The target is the F0F1 ATP synthase subunit epsilon from Aestuariivirga sp.

Target sequence: MALHFELVSPARLLFSGDVASVTLPGTEGEMGIYPGHSPLLSTLRPGIVTVTRDGGATERIFVRGGMAEVNPQGLTLLAEVAIPMAEFTADALARQIQAAEADLASAKPGEATRKATEAIDQLRALQTSI

Starting nanobody, numbered sequentially: QVKLQQSGGGLVQPGGSLRLSCAASESIVSNYAVGWYRQAPGNQRELVATILRLGRTSYADSVKGRFTISRDNAKNTVYLQMNNLEPGDTAVYYCNLFRNSGTDDKRDYWGQGTQVTVSS

Predicted structure:
């Protein structure tokens, strides 16, 4: 049995296919989605989506913002930012950090500040993995 | 092998409507995610509408409420209905059928492009 998974960002369609599972950074924490998972609607925290295919091969995609929906038909991610890790260079990561820092500098107190700070934290953590 | 033939563009006045069509040469439309992209001179190609394999649609903020993506699986054709057109909608529009095929190269088919011009 396979999980139908689609990932879309404002820039492009990034994934549409059948996979074994997806791990995603949900609002309540990291979540693993498998075939037959209960219905779910969650916002996305900044973090890594890990797509696991039959046979164990994985693909990792950085996401920031947006939402995840699970229903009987599958999993759909609508991300505000989505970048496959294979396309992520040190320069691209630095630019993402700079953009998030600009967001923080202009953020009103509260949710906007929290989101910007969380994005910076996740991006800096990724910087040590490159 | 798979070819996407686009039609339906042209010149239209502001406030007008156009319907773009994208016909696939094989019966594959139901098995792919569909995107309509547009590109104006000097700009990067922009995703404006999607319809996923199971029917979920999404739209760029700039076109929400004005554009509608649809498909007709029996005719193996996808559509973009564009209403209340504005000069900023002027661009070449491309249809895209997309699917990841595991660790292999992505399956990615593009139409030839259709010019839409909105001017007084």
């Amino acid at each position: 049995m396979a999980l139908h998974f689609e990932l879309v960002s404002p820039a492009r369609l990034l994934f549409s296919g059948d996979v074994a599972s997806v791990t995603l950074p949900g609002t309540e924490g990291e979540m693993g989605i498998y075939p037959g998972h209960s219905p779910l609607l969650s916002t996305l925290r900044p973090g890594i989506v890990t797509v696991t295919r039959d046979g164990g091969a994985t693909e990792r995609i950085f996401v920031r913002g947006g939402m995840a929906e699970v229903n009987p038909q599958g999993l759909t991610l609508l991300a505000e930012v989505a970048i496959p890790m294979a396309e992520f260079t040190a320069d691209a990561l630095a630019r993402q950090i700079q953009a998030a820092e600009a967001d923080l500098a202009s953020a009103k107190p509260g949710e906007a500040t929290r989101k910007a700070t969380e994005a910076i934290d996740q991006l800096r953590a990724l910087q040590t993995s490159i | 092998q798979v070819k996407l033939q686009q039609s339906g563009g042209g010149l239209v006045q502001p406030g007008g409507s156009l319907r773009l069509s994208c016909a696939a040469s094989e019966s594959i439309v139901s098995n792919y995610a569909v995107g309509w992209y547009r590109q104006a001179p000097g700009n990067q190609r922009e995703l404006v509408a999607t319809i996923l394999r199971l029917g979920r649609t999404s739209y760029a903020d700039s076109v929400k409420g004005r554009f509608t993506i649809s498909r007709d699986n029996a005719k193996n054709t996808v559509y973009l209905q564009m209403n209340n057109l504005e000069p900023g909608d002027t661009a070449v529009y491309y249809c895209n059928l997309f699917r990841n095929s595991g660790t292999d190269d992505k399956r990615d088919y593009w139409g030839q492009g259709t010019q839409v011009t909105v001017s007084s």

All structures and binding outcomes here come from prediction, and none has been measured.

Changing binder Leu52 to Phe and Thr103 to Ala seems to hurt predicted binding. In the starting design, Leu52 in CDR2 lies against target strand residues Glu6 and Val8, while Thr103 in CDR3 only grazes target Arg53. The variant cannot be placed reliably on the target. The ring may be too bulky, but neither change is isolated, and both are dropped.

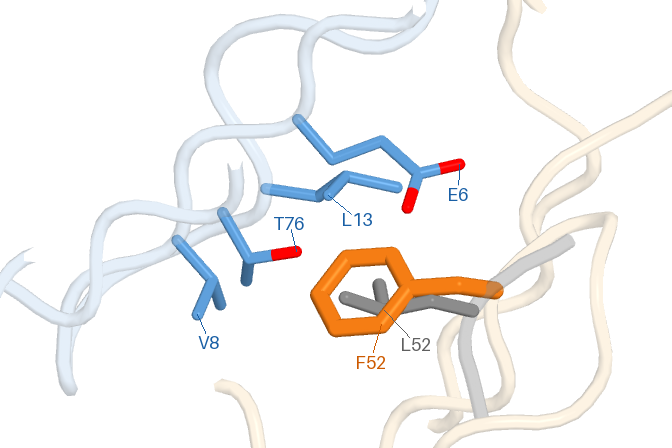
Leu52 to Phe near target Glu6 and Val8, with the old side chain gray, the new one orange and target residues blue. In every panel, a dashed line is a polar contact in that particular model; the text follows the consensus of the predictions, so the two can differ.

Leu54 to Ser with Ser58 to Asn, both in CDR2, likely favors complex formation. Leu54 rests on target His4 and Gln73, whereas Ser54 makes a backbone hydrogen bond to target Glu6. Asn58 brushes target Val8 and Leu78, and binder Arg56 gains contact with Leu78. A smaller residue at 54 may let the loop settle closer to the strand, though the credit cannot be divided. This variant becomes the working design.

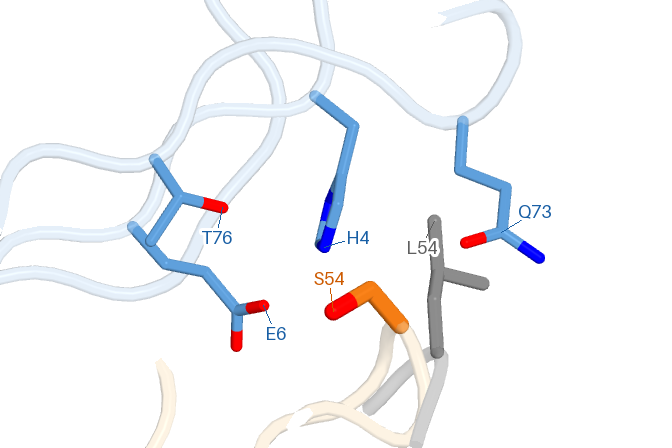
Leu54 to Ser, with target His4, Glu6 and Gln73.

When introduced into this binder, Arg53 to His, Asn100 to Phe and Thr103 to Ala are predicted to impair binding severely. In the working design, binder Arg53 contacts target His4 and Glu6, Asn100 in CDR3 hydrogen-bonds to the backbone of target Ser16, and the Thr103 backbone bonds to target Arg53. No dependable complex emerges. Phe cannot make the side-chain hydrogen bonds of Asn, which may contribute, and all three changes are discarded.

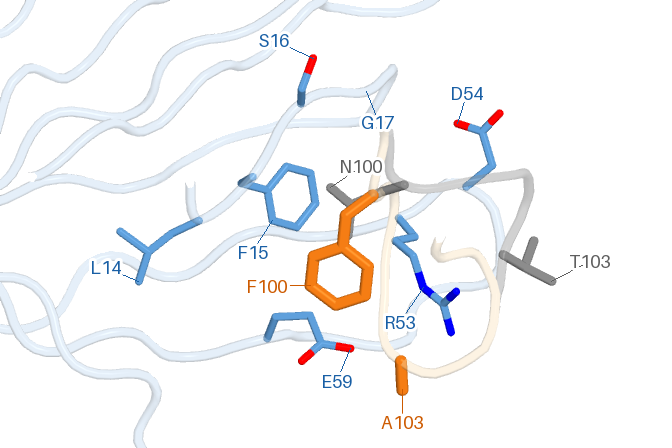
Asn100 to Phe and Thr103 to Ala, with target Phe15, Ser16 and Arg53.

The Tyr59 to Phe change seems to do little to predicted binding. Neither side chain at this CDR2 position keeps contact with the target, so the lost hydroxyl has no evident role at the interface. Tyr59 stays.

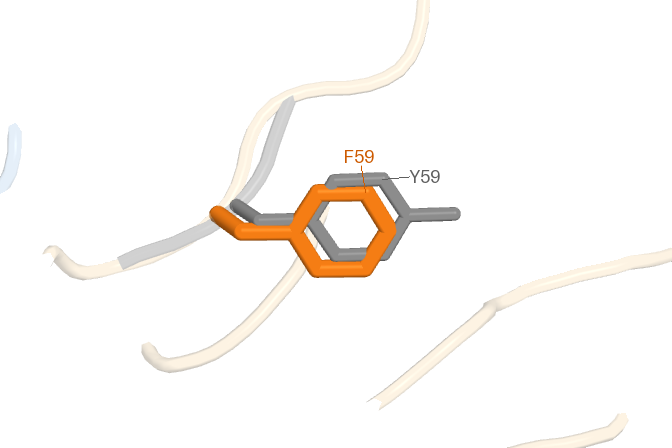
Tyr59 to Phe, with no target residue near enough to draw.

Val34 to Thr with Arg56 to Ile likely leaves complex formation about the same. Position 34 in CDR1 makes no lasting contact either way. Ile56 keeps the contacts of Arg56 with target Thr76 and Leu78 but cannot form its salt bridge to Glu69. Binder Thr50, Leu52 and Asn58 gain packing on target Val8, while framework Tyr37 loses target Arg12 and Leu13. These gains and losses may cancel, and neither change is kept.

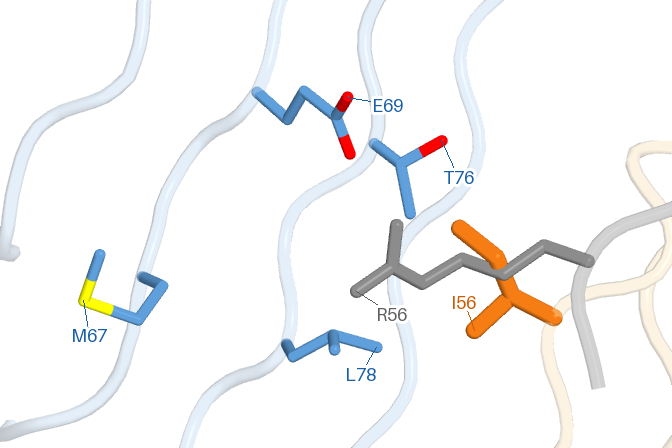
Arg56 to Ile, with target Glu69, Thr76 and Leu78.

Together, Ala33 to Tyr, Leu52 to Asn and Asp104 to Trp greatly impair predicted binding. Beforehand, Ala33 in CDR1 sits against target Leu13, Leu52 against Glu6, and Asp104 in CDR3 just reaches target Arg53. The variant has no convincing placement. Crowding by the new rings or lost nonpolar packing at 52 could be responsible, and the working design stands.

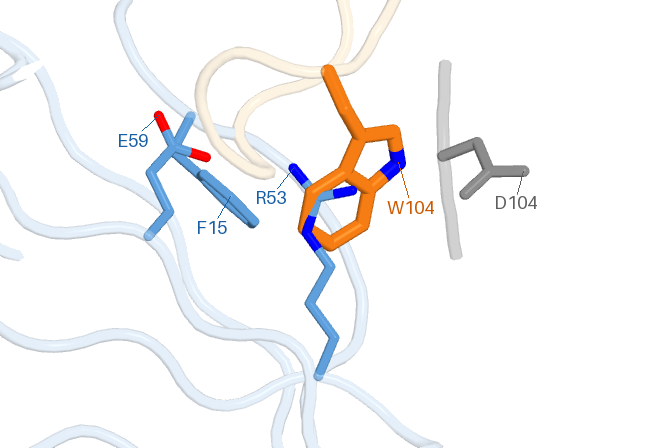
Asp104 to Trp, overlaid on the earlier pose, with target Phe15, Arg53 and Glu59.

Changing Ala33 to Ile, Phe98 to Asn and Thr103 to Val seems to hurt predicted binding badly. Phe98 in CDR3 covers the largely nonpolar target stretch from Leu13 to Ser16, Ala33 shares Leu13, and Thr103 bonds to target Arg53 through its backbone. The variant yields no reliable complex. Asn may be too polar for this patch or Ile too large, and none of the changes is retained.

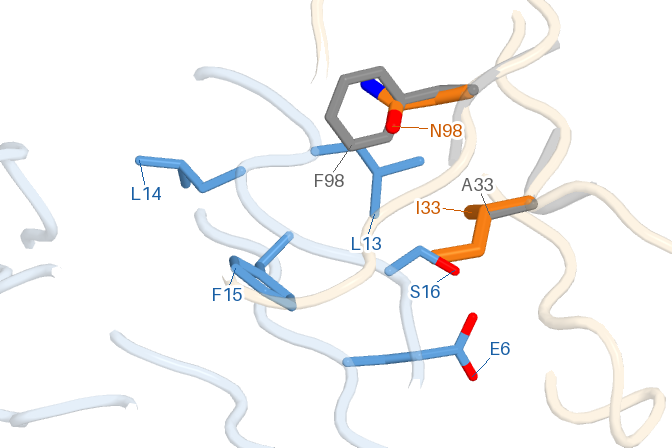
Phe98 to Asn and Ala33 to Ile, overlaid on the earlier pose, with target Leu13, Leu14, Phe15 and Ser16.

Ser54 to Asp likely disfavors complex formation strongly. The Ser54 backbone hydrogen-bonds to target Glu6, but with Asp the binder finds no clear position. Since neutral Leu and Ser both allow a modelled complex, repulsion between the two carboxylates is a plausible cause. Ser54 stays.

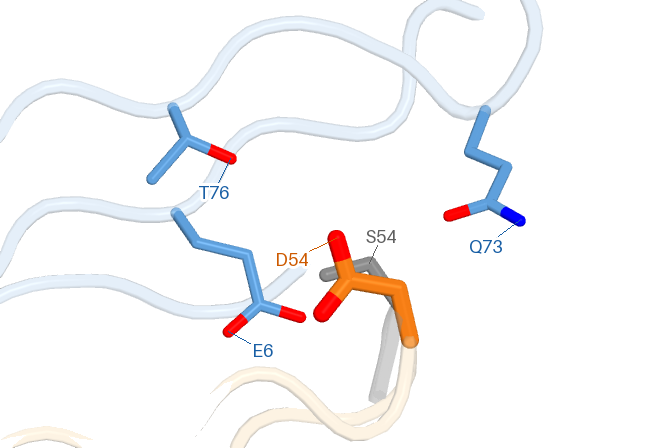
Ser54 to Asp, with target Glu6, Gln73 and Thr76.

In this binder, Asn100 to Met is predicted to weaken binding sharply. Asn100 lies against target Phe15 and Ser16 and bonds to the Ser16 backbone through both its main chain and its side chain. The Met variant cannot be placed with confidence. As with Phe at this position, the amide is gone, which suggests that it helps anchor CDR3. Asn100 is retained.

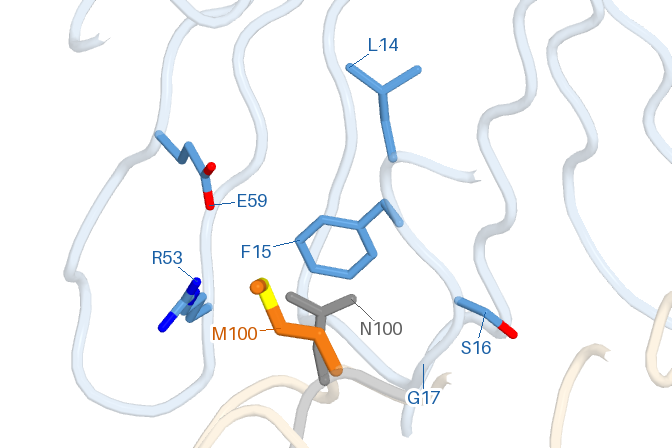
Asn100 to Met, with target Phe15, Ser16 and Gly17.

The Phe98 to Val change seems to help predicted binding. Val98 gives up target Leu14 but keeps Leu13, Phe15 and Ser16. Binder Tyr32 now meets target Gly17, and the backbones of Ala33 and Asn100 gain hydrogen bonds to target Ser16 and Asp18, respectively, although Ser54 loses its bond to Glu6. A smaller side chain that is still nonpolar may let the loops approach the strand more closely. Val98 enters the working design.

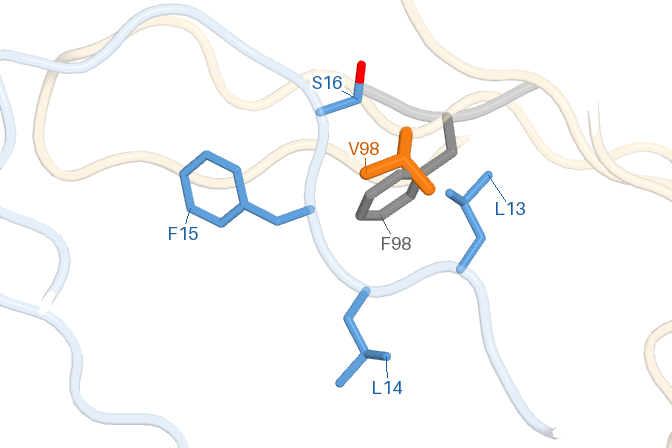
Phe98 to Val, with target Leu13 through Ser16.

Val34 to Thr, Gly35 to Asn and Thr103 to Val together likely disfavor complex formation by a wide margin. Val34 and Gly35 in CDR1 lightly touch target Leu13, and Thr103 has its backbone bond to target Arg53. No trustworthy complex results. Added polarity beside Leu13 may be unfavorable, but the contacts do not single out a cause. The changes are dropped.

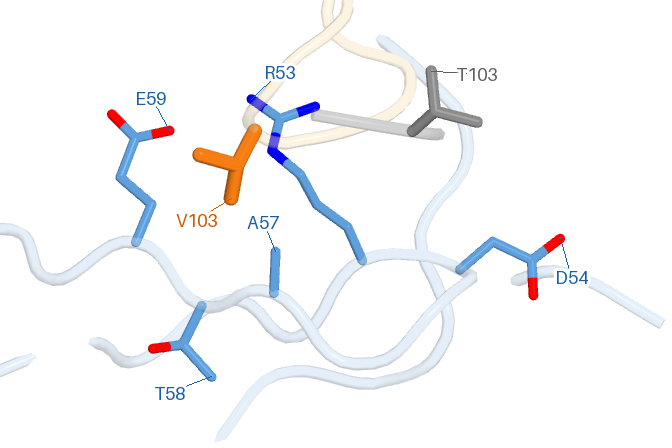
Thr103 to Val, overlaid on the earlier pose, with target Arg53 and Glu59.

Introduced alone, Leu52 to Asn greatly impairs predicted binding. Leu52 rests against target Glu6, and the Asn variant has no reliable placement. Asn is similar in size but polar, and the earlier variant with Phe also fared worse, so the site may need a medium-sized aliphatic residue. Leu52 stays.

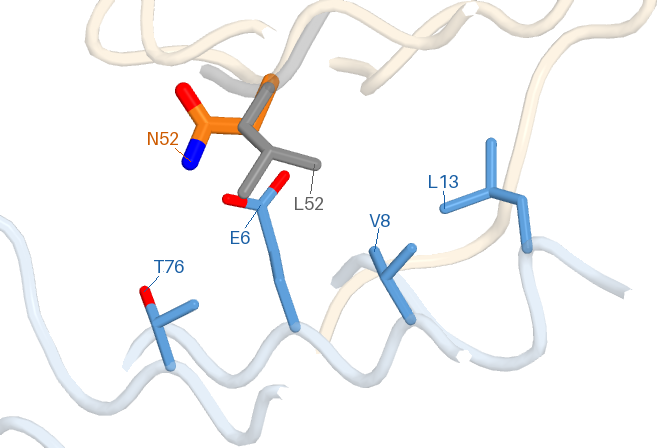
Leu52 to Asn, overlaid on the earlier pose, with target Glu6, Val8 and Leu13.

Changing Asn31 to Gly, Ala33 to Ser and Ser101 to Asn seems to hurt predicted binding considerably. Asn31 in CDR1 skims target His4 and Ser16, Ala33 contacts Leu13 and Ser16, and Ser101 in CDR3 grazes Asp18. The variant's position on the target is unresolved, and these contacts do not reveal why. The working design is unchanged.

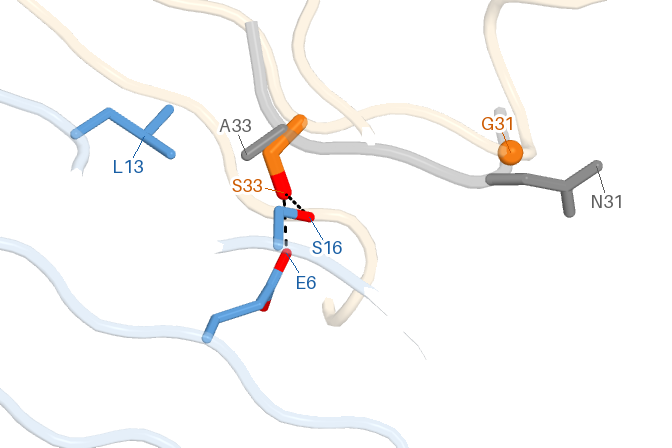
Ala33 to Ser and Asn31 to Gly, with target Glu6, Leu13 and Ser16.

Thr50 to Asp, Asn58 to Gln and Ser101 to Phe likely disfavor complex formation heavily. Asp50 in CDR2, like Thr, only brushes target Val8 and Leu13, while Gln58 packs more firmly on Val8. Phe101 leaves target Asp18 for a nonpolar patch of Leu7, Leu14, Phe15 and Ile61. Binder Asn100 loses its hold on target Ser16 and bonds to target Arg53 instead. That loss, or the new charge beside nonpolar residues, may outweigh the added packing. None of the changes is kept.

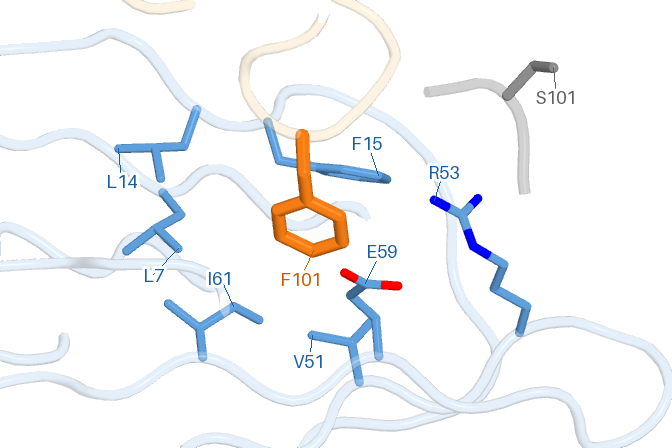
Ser101 to Phe, with the old binder overlaid on the new pose, near target Leu7, Leu14, Phe15 and Ile61.

When introduced into this binder, Gly35 to Pro, Thr103 to Leu and Asp104 to Tyr improve predicted binding. The binder shifts on the target, and Pro35 presses on target Leu13, which Gly only grazes. Position 103 trades its bond to target Arg53 for a backbone bond to Glu59, with Leu packing on Phe15, Glu59, Ile61 and Pro84. Tyr104 reaches helical target Glu87, which Asp would be expected to repel, and both packs against it and hydrogen-bonds to it. Binder Asn58 gains packing on target Val8, while Tyr32 and Ala33 lose their contacts. The wider reach of CDR3 may explain the gain, though no change is isolated. All three are carried forward.

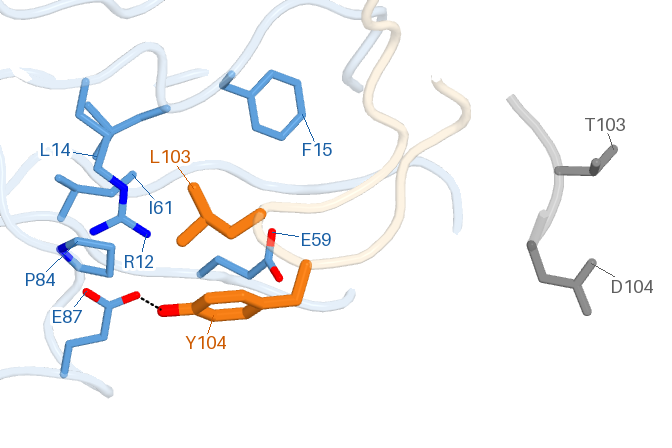
Thr103 to Leu and Asp104 to Tyr, with the old binder overlaid on the new pose, near target Phe15, Glu59, Ile61, Pro84 and Glu87.

This working design is the best overall, with a confidently modelled interface and far better predicted binding than the start. It carries Pro35, Ser54, Asn58, Val98, Leu103 and Tyr104.

Final sequence: QVKLQQSGGGLVQPGGSLRLSCAASESIVSNYAVPWYRQAPGNQRELVATILRSGRTNYADSVKGRFTISRDNAKNTVYLQMNNLEPGDTAVYYCNLVRNSGLYDKRDYWGQGTQVTVSS

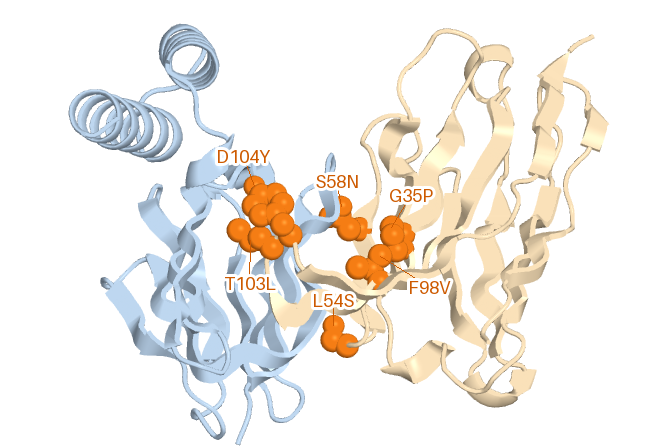
The whole final complex, with the target pale blue, the binder pale orange and side chains that differ from the start as orange spheres.

The predictions favor a binder that combines hydrogen bonds to the target's strands with well-fitted nonpolar packing. Along target Leu13 to Ser16, they favor Asn at binder position 100 to hold the Ser16 backbone, and a compact nonpolar residue such as Val at 98. Around target His4 and Glu6, they favor aliphatic Leu52 and small, neutral Ser54, with binder Arg53 retained. Binder Arg56 pairs with target Glu69, though that salt bridge appears replaceable.

As a group, Pro35 against target Leu13, Leu103 against Phe15, Ile61 and Pro84, and hydrogen-bonding Tyr104 at Glu87 are also favored. In that arrangement, binder Ser101 and Asp105 engage target Arg53 through a backbone hydrogen bond and a salt bridge.

The predictions argue most clearly against Asp at 54, Asn at 52 and Met in place of Asn100. More tentatively, they discourage polar residues beside target Leu13 and new packing that costs the hydrogen bonds to Ser16.